The target is the DNA starvation/stationary phase protection protein from Pelagicoccus.

Target sequence: MTQKTQLQEIDELERNAIGLPSFTAKQMSGLLDTLVSSLSTQYHQYLKHHWVVEGPEHRDLHVFFEEAYMETQGHLDAVAERMTTLGAVPTASMRAQAGKSLLEAESEGVFPIRDMLKSDLENEQALISFIGETIAKASELKDYGTETLLKKVLMEREERAHEIDHYLGHDSLVRKTLAEAQ

Starting binder sequence: DDDLARRIRRAMRAVRRALRSSDGPDRRLLRIAYQLLRRLLRRAASAGPDERDAIRAKAAHIYRLMLILVSP

A model of the two together, with the target as the first chain:
């Protein structure tokens, strides 16, 4: 029976070249793998919303969701690469990532635009909260490289949440309701 | 089934115990973990077999993450 060569187990932590203690690398990698898996869920949800968005604001929101999934993919890659710098292996299969994600994928099917945006905002708020606490942990453990990366990610997720809230808080999605009343 | 709900409740009790002796970011991360487990417990009550498998995997992961956070 032929066995495949495996150079590193998924939960195995290798020595890192950046001088971080193994205790620090283990705790940070656990948090980062959870974040990688969660960003994967959000990436696929923005991609779905990009595919299915229709209605009078279709063109604007189509571009918005495209920018969102591209940004989310970039954050996913950056966090996963930080994990490898720490000596860890990011979880990569879709089934395994779904099991490690803080987020639940939106049910299959097409939903009203406001419900899609509300779901996306709830996801961003969960990510923002987790990233904020992960930053605090990185600072406590003196993992300044992770802290710096996640502060950039956090700011960009916060901006995304703000833009979603703008869509939900203005009359843009309810303008036809006012027109219908007249 | 009952076994899944029992496992989730055990994990929640472990997280609650860890919360009593934690502070700072550990405490806040453990609170996030507790709320996630609570949500999973509610979903497990009406979940079919495939959803129950997904819930079991998430609960196990959250529990493992908690162990990492409270370990020296």
């Amino acid at each position: 029976m032929t066995q495949k060569t495996q150079l590193q187990e998924i939960d195995e932590l290798e020595r890192n070249a950046i001088g971080l203690p193994s205790f620090t690398a283990k705790q940070m990698s656990g948090l980062l793998d959870t974040l990688v898996s969660s960003l994967s869920t959000q990436y696929h949800q923005y991609l779905k919303h990009h595919w299915v968005v229709e209605g009078p604001e279709h063109r604007d929101l189509h571009v918005f969701f495209e920018e969102a999934y591209m940004e989310t993919q970039g954050h996913l890659d950056a966090v996963a690469e930080r994990m490898t710098t720490l000596g860890a292996v990011p979880t990569a299969s879709m089934r395994a990532q779904a099991g490690k994600s803080l987020l639940e994928a939106e049910s299959e099917g097409v939903f009203p635009i406001r419900d899609m945006l509300k779901s996306d905002l709830e996801n961003e708020q969960a990510l923002i909260s987790f990233i904020g606490e992960t930053i605090a942990k990185a600072s406590e453990l003196k993992d300044y490289g992770t802290e710096t990366l996640l502060k950039k990610v956090l700011m960009e997720r916060e901006e995304r949440a703000h833009e979603i809230d703008h869509y939900l808080g203005h009359d843009s999605l309810v303008r036809k309701t006012l027109a219908e009343a007249q | 089934d009952d076994d899944l709900a029992r496992r989730i409740r055990r994990a929640m009790r472990a997280v609650r115990r860890a919360l009593r002796s934690s502070d700072g970011p550990d405490r806040r991360l453990l609170r996030i973990a507790y709320q996630l487990l609570r949500r999973l417990l509610r979903r497990a009550a009406s979940a079919g077999p495939d959803e129950r498998d997904a819930i079991r995997a998430k609960a196990a992961h959250i529990y493992r993450l908690m162990l990492i956070l409270v370990s020296p």

All structures and outcomes here are computed predictions, and none has been tested by experiment.

The binder's Ser71 sits in its tail and grazes target Phe23 and Gln27. Would Ser71Ala strengthen the predicted grip?

Prediction: No, binding stays roughly where it was, and the starting sequence remains the working design. Alanine grazes the same residues, so the hydroxyl probably contributes little.

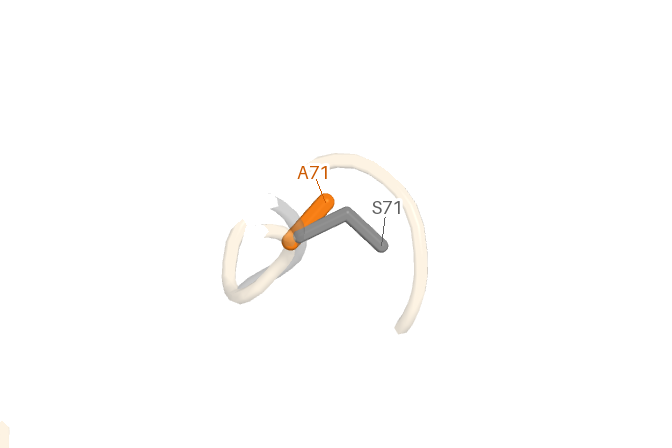
Ser71Ala, with the old side chain gray and the new one orange; target residues, blue in these close-ups, are too distant to be drawn here. Throughout, dashed lines are the polar contacts of just the one model drawn; the text counts only contacts that most of the models share.

Lys58, on the binder's third helix, hydrogen-bonds to the backbone of target Ala98, Ser101 and Leu103, touches Gly99 and forms a salt bridge with Glu104. Does Lys58Glu reduce the predicted affinity?

Prediction: Yes, sharply. Glutamate keeps only the Gly99 contact, and the binder repositions. A carboxylate cannot donate hydrogen bonds to backbone carbonyls and is probably repelled by target Glu104.

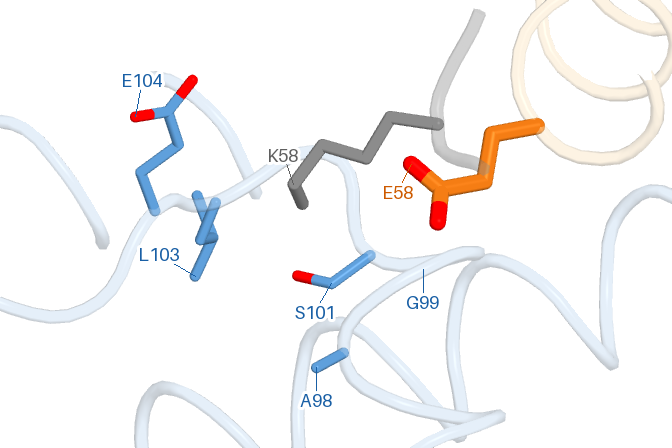
Lys58Glu beside target Ala98, Gly99, Ser101, Leu103 and Glu104.

Imagine the binder with Arg28Met/Leu29Gln/Leu40Arg/Ser71Thr. On its second helix, Arg28 pairs with target Glu133, Leu29 nestles against target Leu31, Phe130 and Glu133, and Leu40 skims target Glu104; Ser71 lies in the tail. How would the modelled affinity compare?

Prediction: Far lower, with no reliable placement on the target. Removing a salt bridge and a hydrophobic contact together is a plausible cause, though no mutation is isolated.

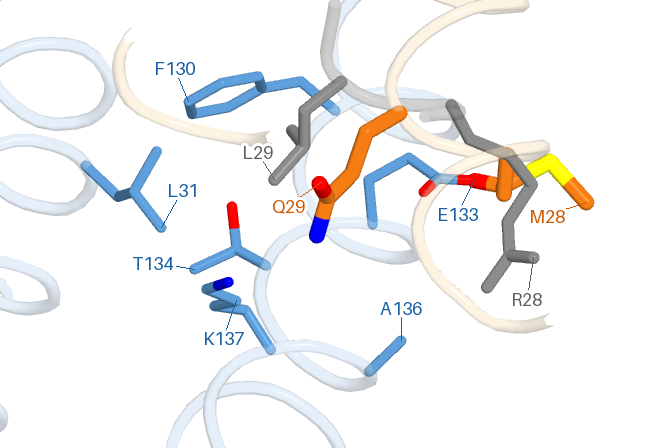
Leu29Gln and Arg28Met near target Leu31, Phe130 and Glu133.

The binder's last residue, Pro72, just reaches target Phe23. Does Pro72His look worth pursuing for predicted binding?

Prediction: Not for binding, which is about unchanged. Histidine makes fuller contact with Phe23, but a contact at a probably mobile chain end may be worth little.

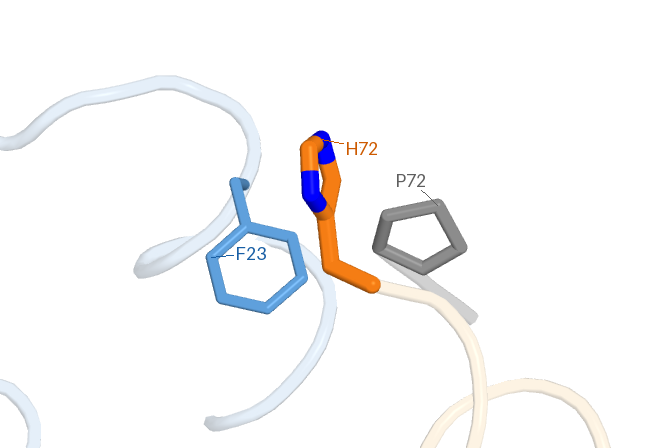
Pro72His beside target Phe23.

Binder Pro25, early in the second helix, rests against target Ala136, Lys137 and Glu140, a turn from the binder's Leu29. On the third helix, Ala57 brushes target Gly99, and Ile68 lies along target Lys26 and Gln27. What would you anticipate from Pro25Arg/Leu29Gln/Ala57Glu/Ile68Leu?

Prediction: A steep decline. The binder settles differently, with Arg25 against target Gly132 and Glu133, Gln29 hydrogen-bonded to target Ser129 and the Phe130 backbone, Leu68 on target Leu31, and Glu57 without a lasting partner. The new polar contacts apparently cannot replace the original fit.

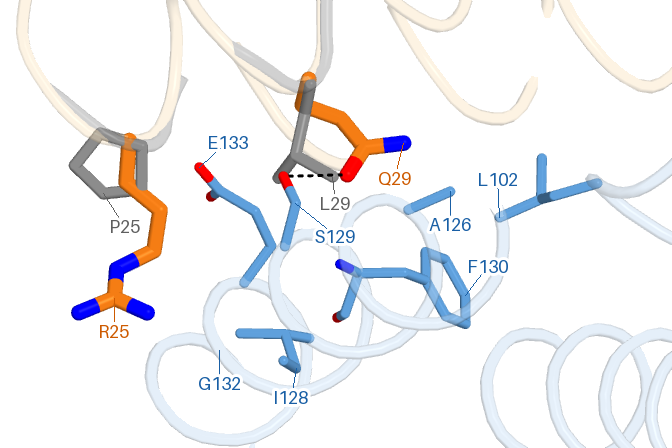
Leu29Gln and Pro25Arg near target Ser129, Phe130, Gly132 and Glu133, with the old binder laid onto the new pose.

Would Pro25His alone, changing the ring that meets target Ala136, Lys137 and Glu140, tighten the modelled grip?

Prediction: No, it weakens it greatly. Of those partners, histidine keeps only Glu140. Compact proline probably fits this surface better, and may also steady the start of its helix.

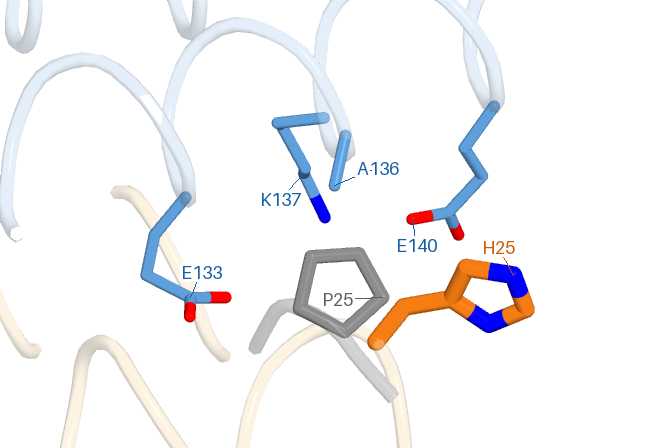
Pro25His beside target Ala136, Lys137 and Glu140.

Binder Ile32 skims target Ser129, Phe130 and Glu133. Lys58 holds the backbone around target Ser101, Ile68 lies along target Lys26 and Gln27, and Pro72 grazes target Phe23. Does Ile32Leu/Lys58Asp/Ile68Val/Pro72Arg lower the expected affinity?

Prediction: Yes, drastically, and no dependable bound arrangement emerges. Aspartate at 58 is a likely contributor, given the result with glutamate, but the other mutations may share the blame.

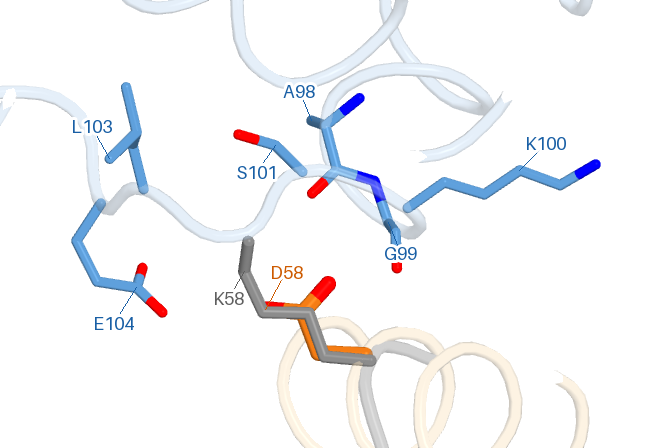
Lys58Asp beside target residues Ala98 to Glu104, with the variant laid onto the earlier design's pose.

Suppose the binder carries Arg7Leu/Ser21Ala/Lys58Gln/Pro72Gln. Arg7 and Ser21, on its first helix, have no lasting target partners, while Lys58 bonds to the target's backbone and Glu104, and Pro72 grazes target Phe23. How would the predicted affinity compare?

Prediction: Comparable, so the working design stands. Gln58 still hydrogen-bonds to the backbone of target Ser101 and Leu103, and its own backbone bonds to that of Gly99. The other new residues make little or no contact. Donating hydrogen bonds seems to matter more at 58 than carrying a positive charge.

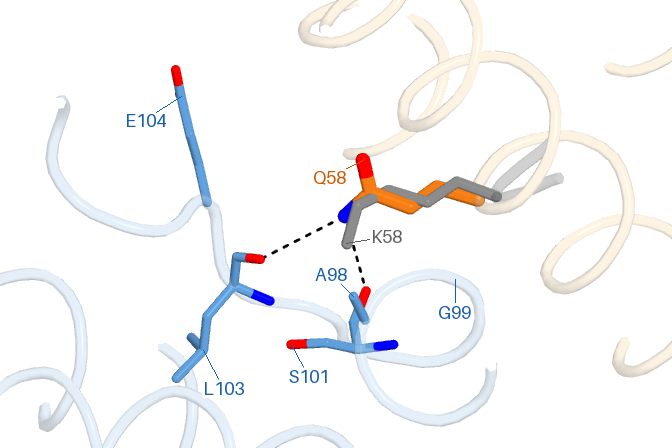
Lys58Gln beside target Ala98, Gly99, Ser101, Leu103 and Glu104.

Leu65, on the binder's third helix, covers target Gly30 and Leu31. Is Leu65Glu a promising route to better computed binding?

Prediction: No, it binds worse. Glutamate keeps the Gly30 contact, but both it and binder Leu69 lose target Leu31. This nonpolar patch likely offers a charged group nothing in return for shedding water.

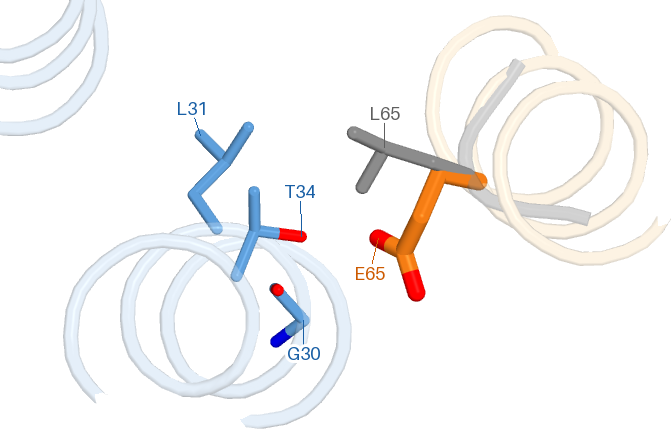
Leu65Glu beside target Gly30, Leu31 and Thr34.

Binder Leu29 and Ile32 face target Phe130 and Glu133, while Ile68 meets target Lys26 and Gln27 and Pro72 grazes target Phe23. If you tried Leu29Met/Ile32Lys/Ile68Ala/Pro72Glu, what would you expect?

Prediction: A large decline. The binder moves, putting Met29 against target Ser129, Phe130 and Glu133, and Lys32 against target Leu102 and Ala126. Ala68 only brushes target Lys137, and Glu72 finds no steady partner. Disturbing hydrophobic contacts on both helices may be what unseats it.

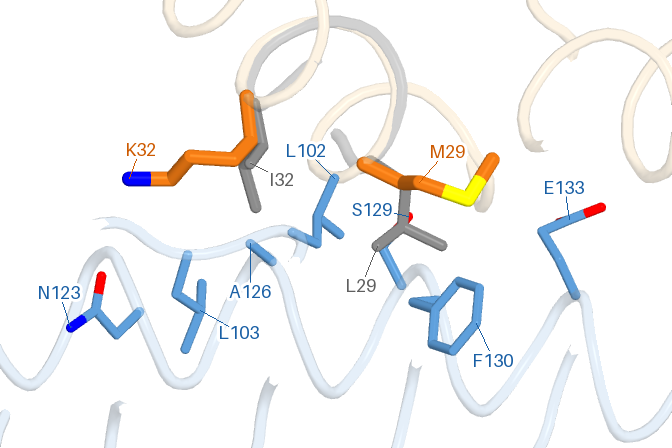
Leu29Met and Ile32Lys near target Leu102, Ala126, Ser129, Phe130 and Glu133, with the old binder laid onto the new pose.

Asp26, on the binder's second helix, forms a salt bridge with target Lys137 but lies near the like-charged Glu140. Binder Leu37, Arg38 and Arg52 make no sustained target contact. Would Asp26Ser/Leu37Ala/Arg38Gln/Arg52Ala strengthen the predicted hold?

Prediction: No, it weakens it severely. Ser26 hydrogen-bonds to target Glu133 instead, and binder Pro25 leaves target Ala136 and Lys137 as the binder slides. Losing the Lys137 link may matter, but the other mutations, still away from the target, could affect the binder's fold.

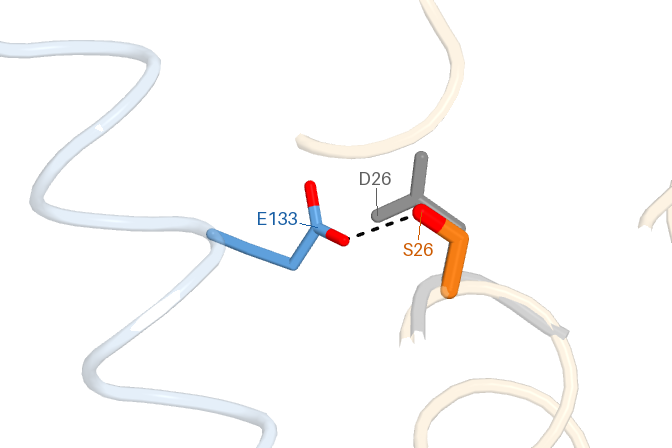
Asp26Ser beside target Glu133, with the old binder laid onto the new pose.

Binder Arg43, on the second helix, pairs with target Glu104. On the third, His61 hydrogen-bonds to target Thr34 and leans on Lys100, and Leu69 touches target Leu31 and bonds through its backbone to Gln27. Ser71 follows in the tail. Does Arg43His/His61Gln/Leu69Trp/Ser71Gln reduce the modelled affinity?

Prediction: Yes, by a wide margin. In an altered orientation, Trp69 spreads across target Leu31, Thr34, Leu102 and Phe130. His43 hydrogen-bonds to target Glu104, Gln61 touches target Gly99, and the Gln71 backbone bonds to target Gln27. Tryptophan's bulk may displace the binder, though this variant cannot separate the causes.

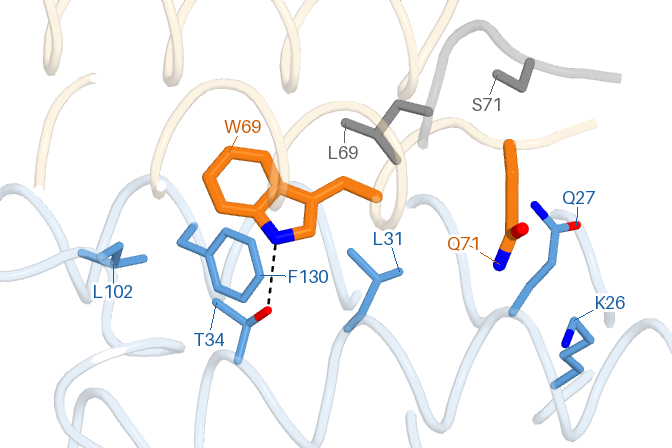
Leu69Trp and Ser71Gln near target Gln27, Leu31, Thr34, Leu102 and Phe130, with the old binder laid onto the new pose.

Picture a binder differing from the working design only by His61Asp, at the residue that meets target Thr34 and Lys100. Where would its computed affinity stand?

Prediction: Much lower. Aspartate touches target Gly99 and Lys100 but loses the Thr34 hydrogen bond, and binder Leu65 comes off target Gly30 and Leu31. Histidine's reach and ring probably help seat the helix.

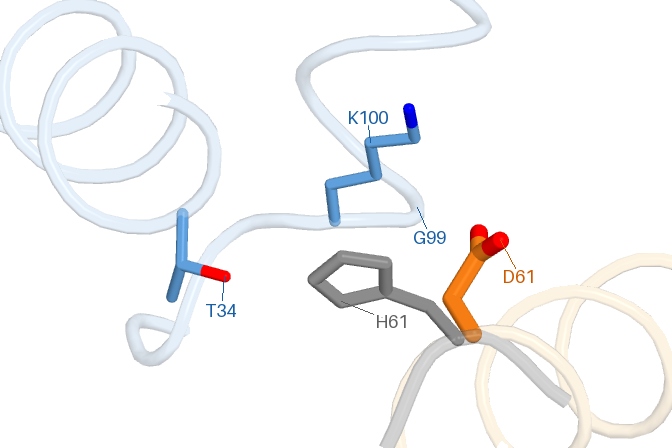
His61Asp beside target Thr34, Gly99 and Lys100.

Binder Arg7, Gln35 and Arg38 have no regular target partners, whereas Lys58 bonds to the backbone of target Ala98, Ser101 and Leu103. Is Arg7Leu/Gln35Arg/Arg38Gln/Lys58Ala worth pursuing for predicted binding?

Prediction: No, it binds far worse. Ala58 merely grazes target Gly99, the other new residues gain no partners, and the binder moves much as it did with Lys58Glu. This fits a need for a hydrogen-bond donor at 58, without isolating it.

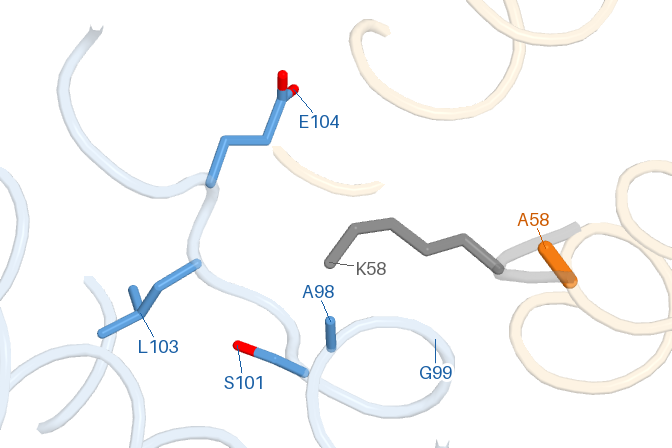
Lys58Ala beside target Ala98, Gly99, Ser101, Leu103 and Glu104.

Ala54, a helical turn before the binder's Lys58, has no consistent contact with the target. What would you anticipate from Ala54Ile?

Prediction: An improvement, and this variant becomes the working design. Isoleucine lightly touches target Ala98, while binder Lys58 gains a backbone-to-backbone hydrogen bond with target Gly99 and gives up Glu104. The larger side chain may help settle this end of the helix, though so light a contact hardly explains the gain.

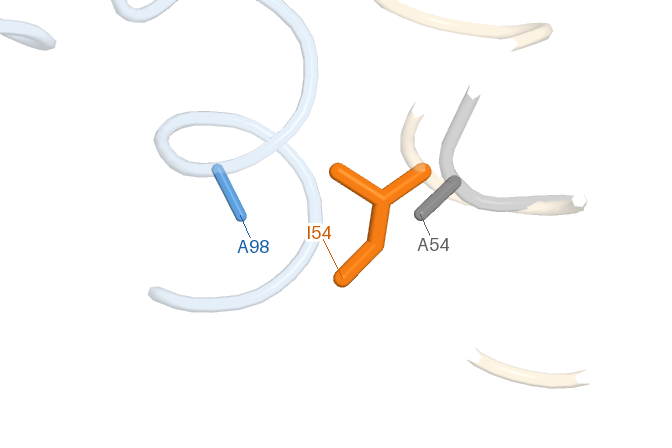
Ala54Ile beside target Ala98.

Binder Asp26 pairs with target Lys137, Leu40 and Arg43 face target Glu104, and Leu69 meets target Gln27 and Leu31. With Ile54 in place, would Asp26Glu/Leu40Ala/Arg43Lys/Leu69Gly firm up the predicted grip?

Prediction: No, it loosens it greatly. Glu26 and Ala40 lack stable partners, Lys43 touches target Glu104 without a salt bridge, and Gly69 just reaches target Lys137. The binder is displaced and its Pro25 loses its seat. Glycine, with no side chain and a poor fit to helices, is one plausible cause.

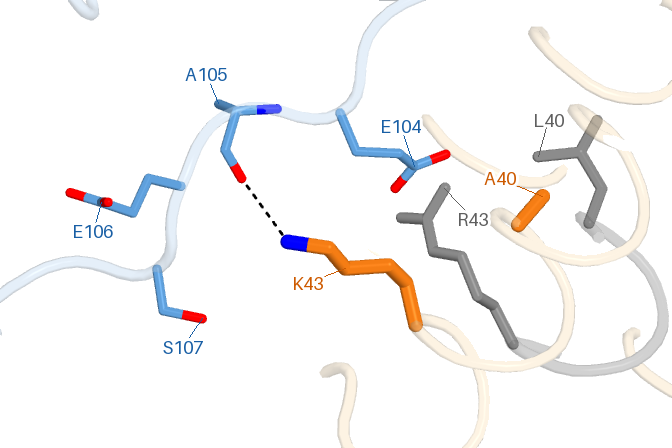
Arg43Lys and Leu40Ala near target Glu104, Ala105, Glu106 and Ser107.

In the working design, Asp26 sits by target Lys137 and Glu140, Arg43 pairs with target Glu104, Leu69 touches target Leu31, and Ser71 grazes target Phe23 and Gln27. Does Asp26Thr/Arg43Lys/Leu69Ile/Ser71Ala lower the expected affinity?

Prediction: No, it raises it, and these mutations are kept. Thr26 hydrogen-bonds to target Lys137 without bringing a negative charge near Glu140. Lys43 retains the salt bridge, Ile69 stays on target Leu31, and Ala71 keeps the light tail contacts, although the backbone bonds from binder residues 68 and 69 to target Gln27 are lost. Relieved repulsion is a reasonable explanation, but the credit belongs to the set.

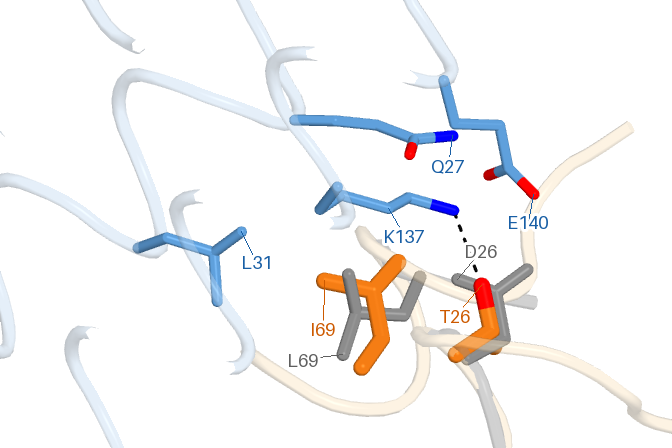
Leu69Ile and Asp26Thr near target Gln27, Leu31, Lys137 and Glu140.

The best design overall carries Asp26Thr/Arg43Lys/Ala54Ile/Leu69Ile/Ser71Ala. It is predicted to bind better than the starting binder, with a confidently modelled interface.

Final binder sequence: DDDLARRIRRAMRAVRRALRSSDGPTRRLLRIAYQLLRRLLRKAASAGPDERDIIRAKAAHIYRLMLIIVAP

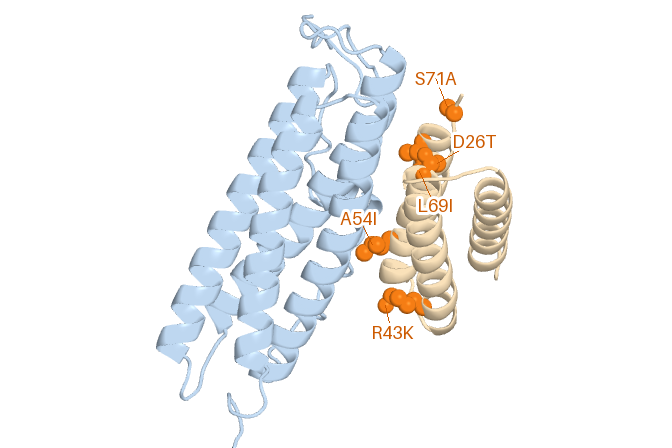
The final complex, with the target pale blue, the binder pale orange and the side chains that differ from the start as orange spheres.

What, then, does this target want from a binder? The predictions favor a hydrophobic core, with binder Leu29, Leu65 and Ile69 gathered around target Leu31, Leu29 also reaching target Phe130, Leu36 against target Leu102, and Ile68 along target Lys26 and Gln27.

Around that core, they favor a long hydrogen-bond donor at binder position 58 for the backbone between target Ala98 and Leu103, histidine at 61 for target Thr34, and isoleucine over alanine at 54. Binder Pro25 suits the surface at target Ala136, Lys137 and Glu140, and its neighbor at 26 seems best able to serve by bonding to Lys137, as neutral threonine does. Positive side chains meet the target's acids, with binder Arg28 at Glu133 and binder Arg39 and Lys43 at Glu104.

The predictions argue against acidic residues at binder positions 58, 61 and 65, and against histidine at 25. Glycine or tryptophan at 69 and glutamine or methionine at 29 are also suspect, though seen only alongside other mutations. Single changes at the tail positions 71 and 72 make little predicted difference.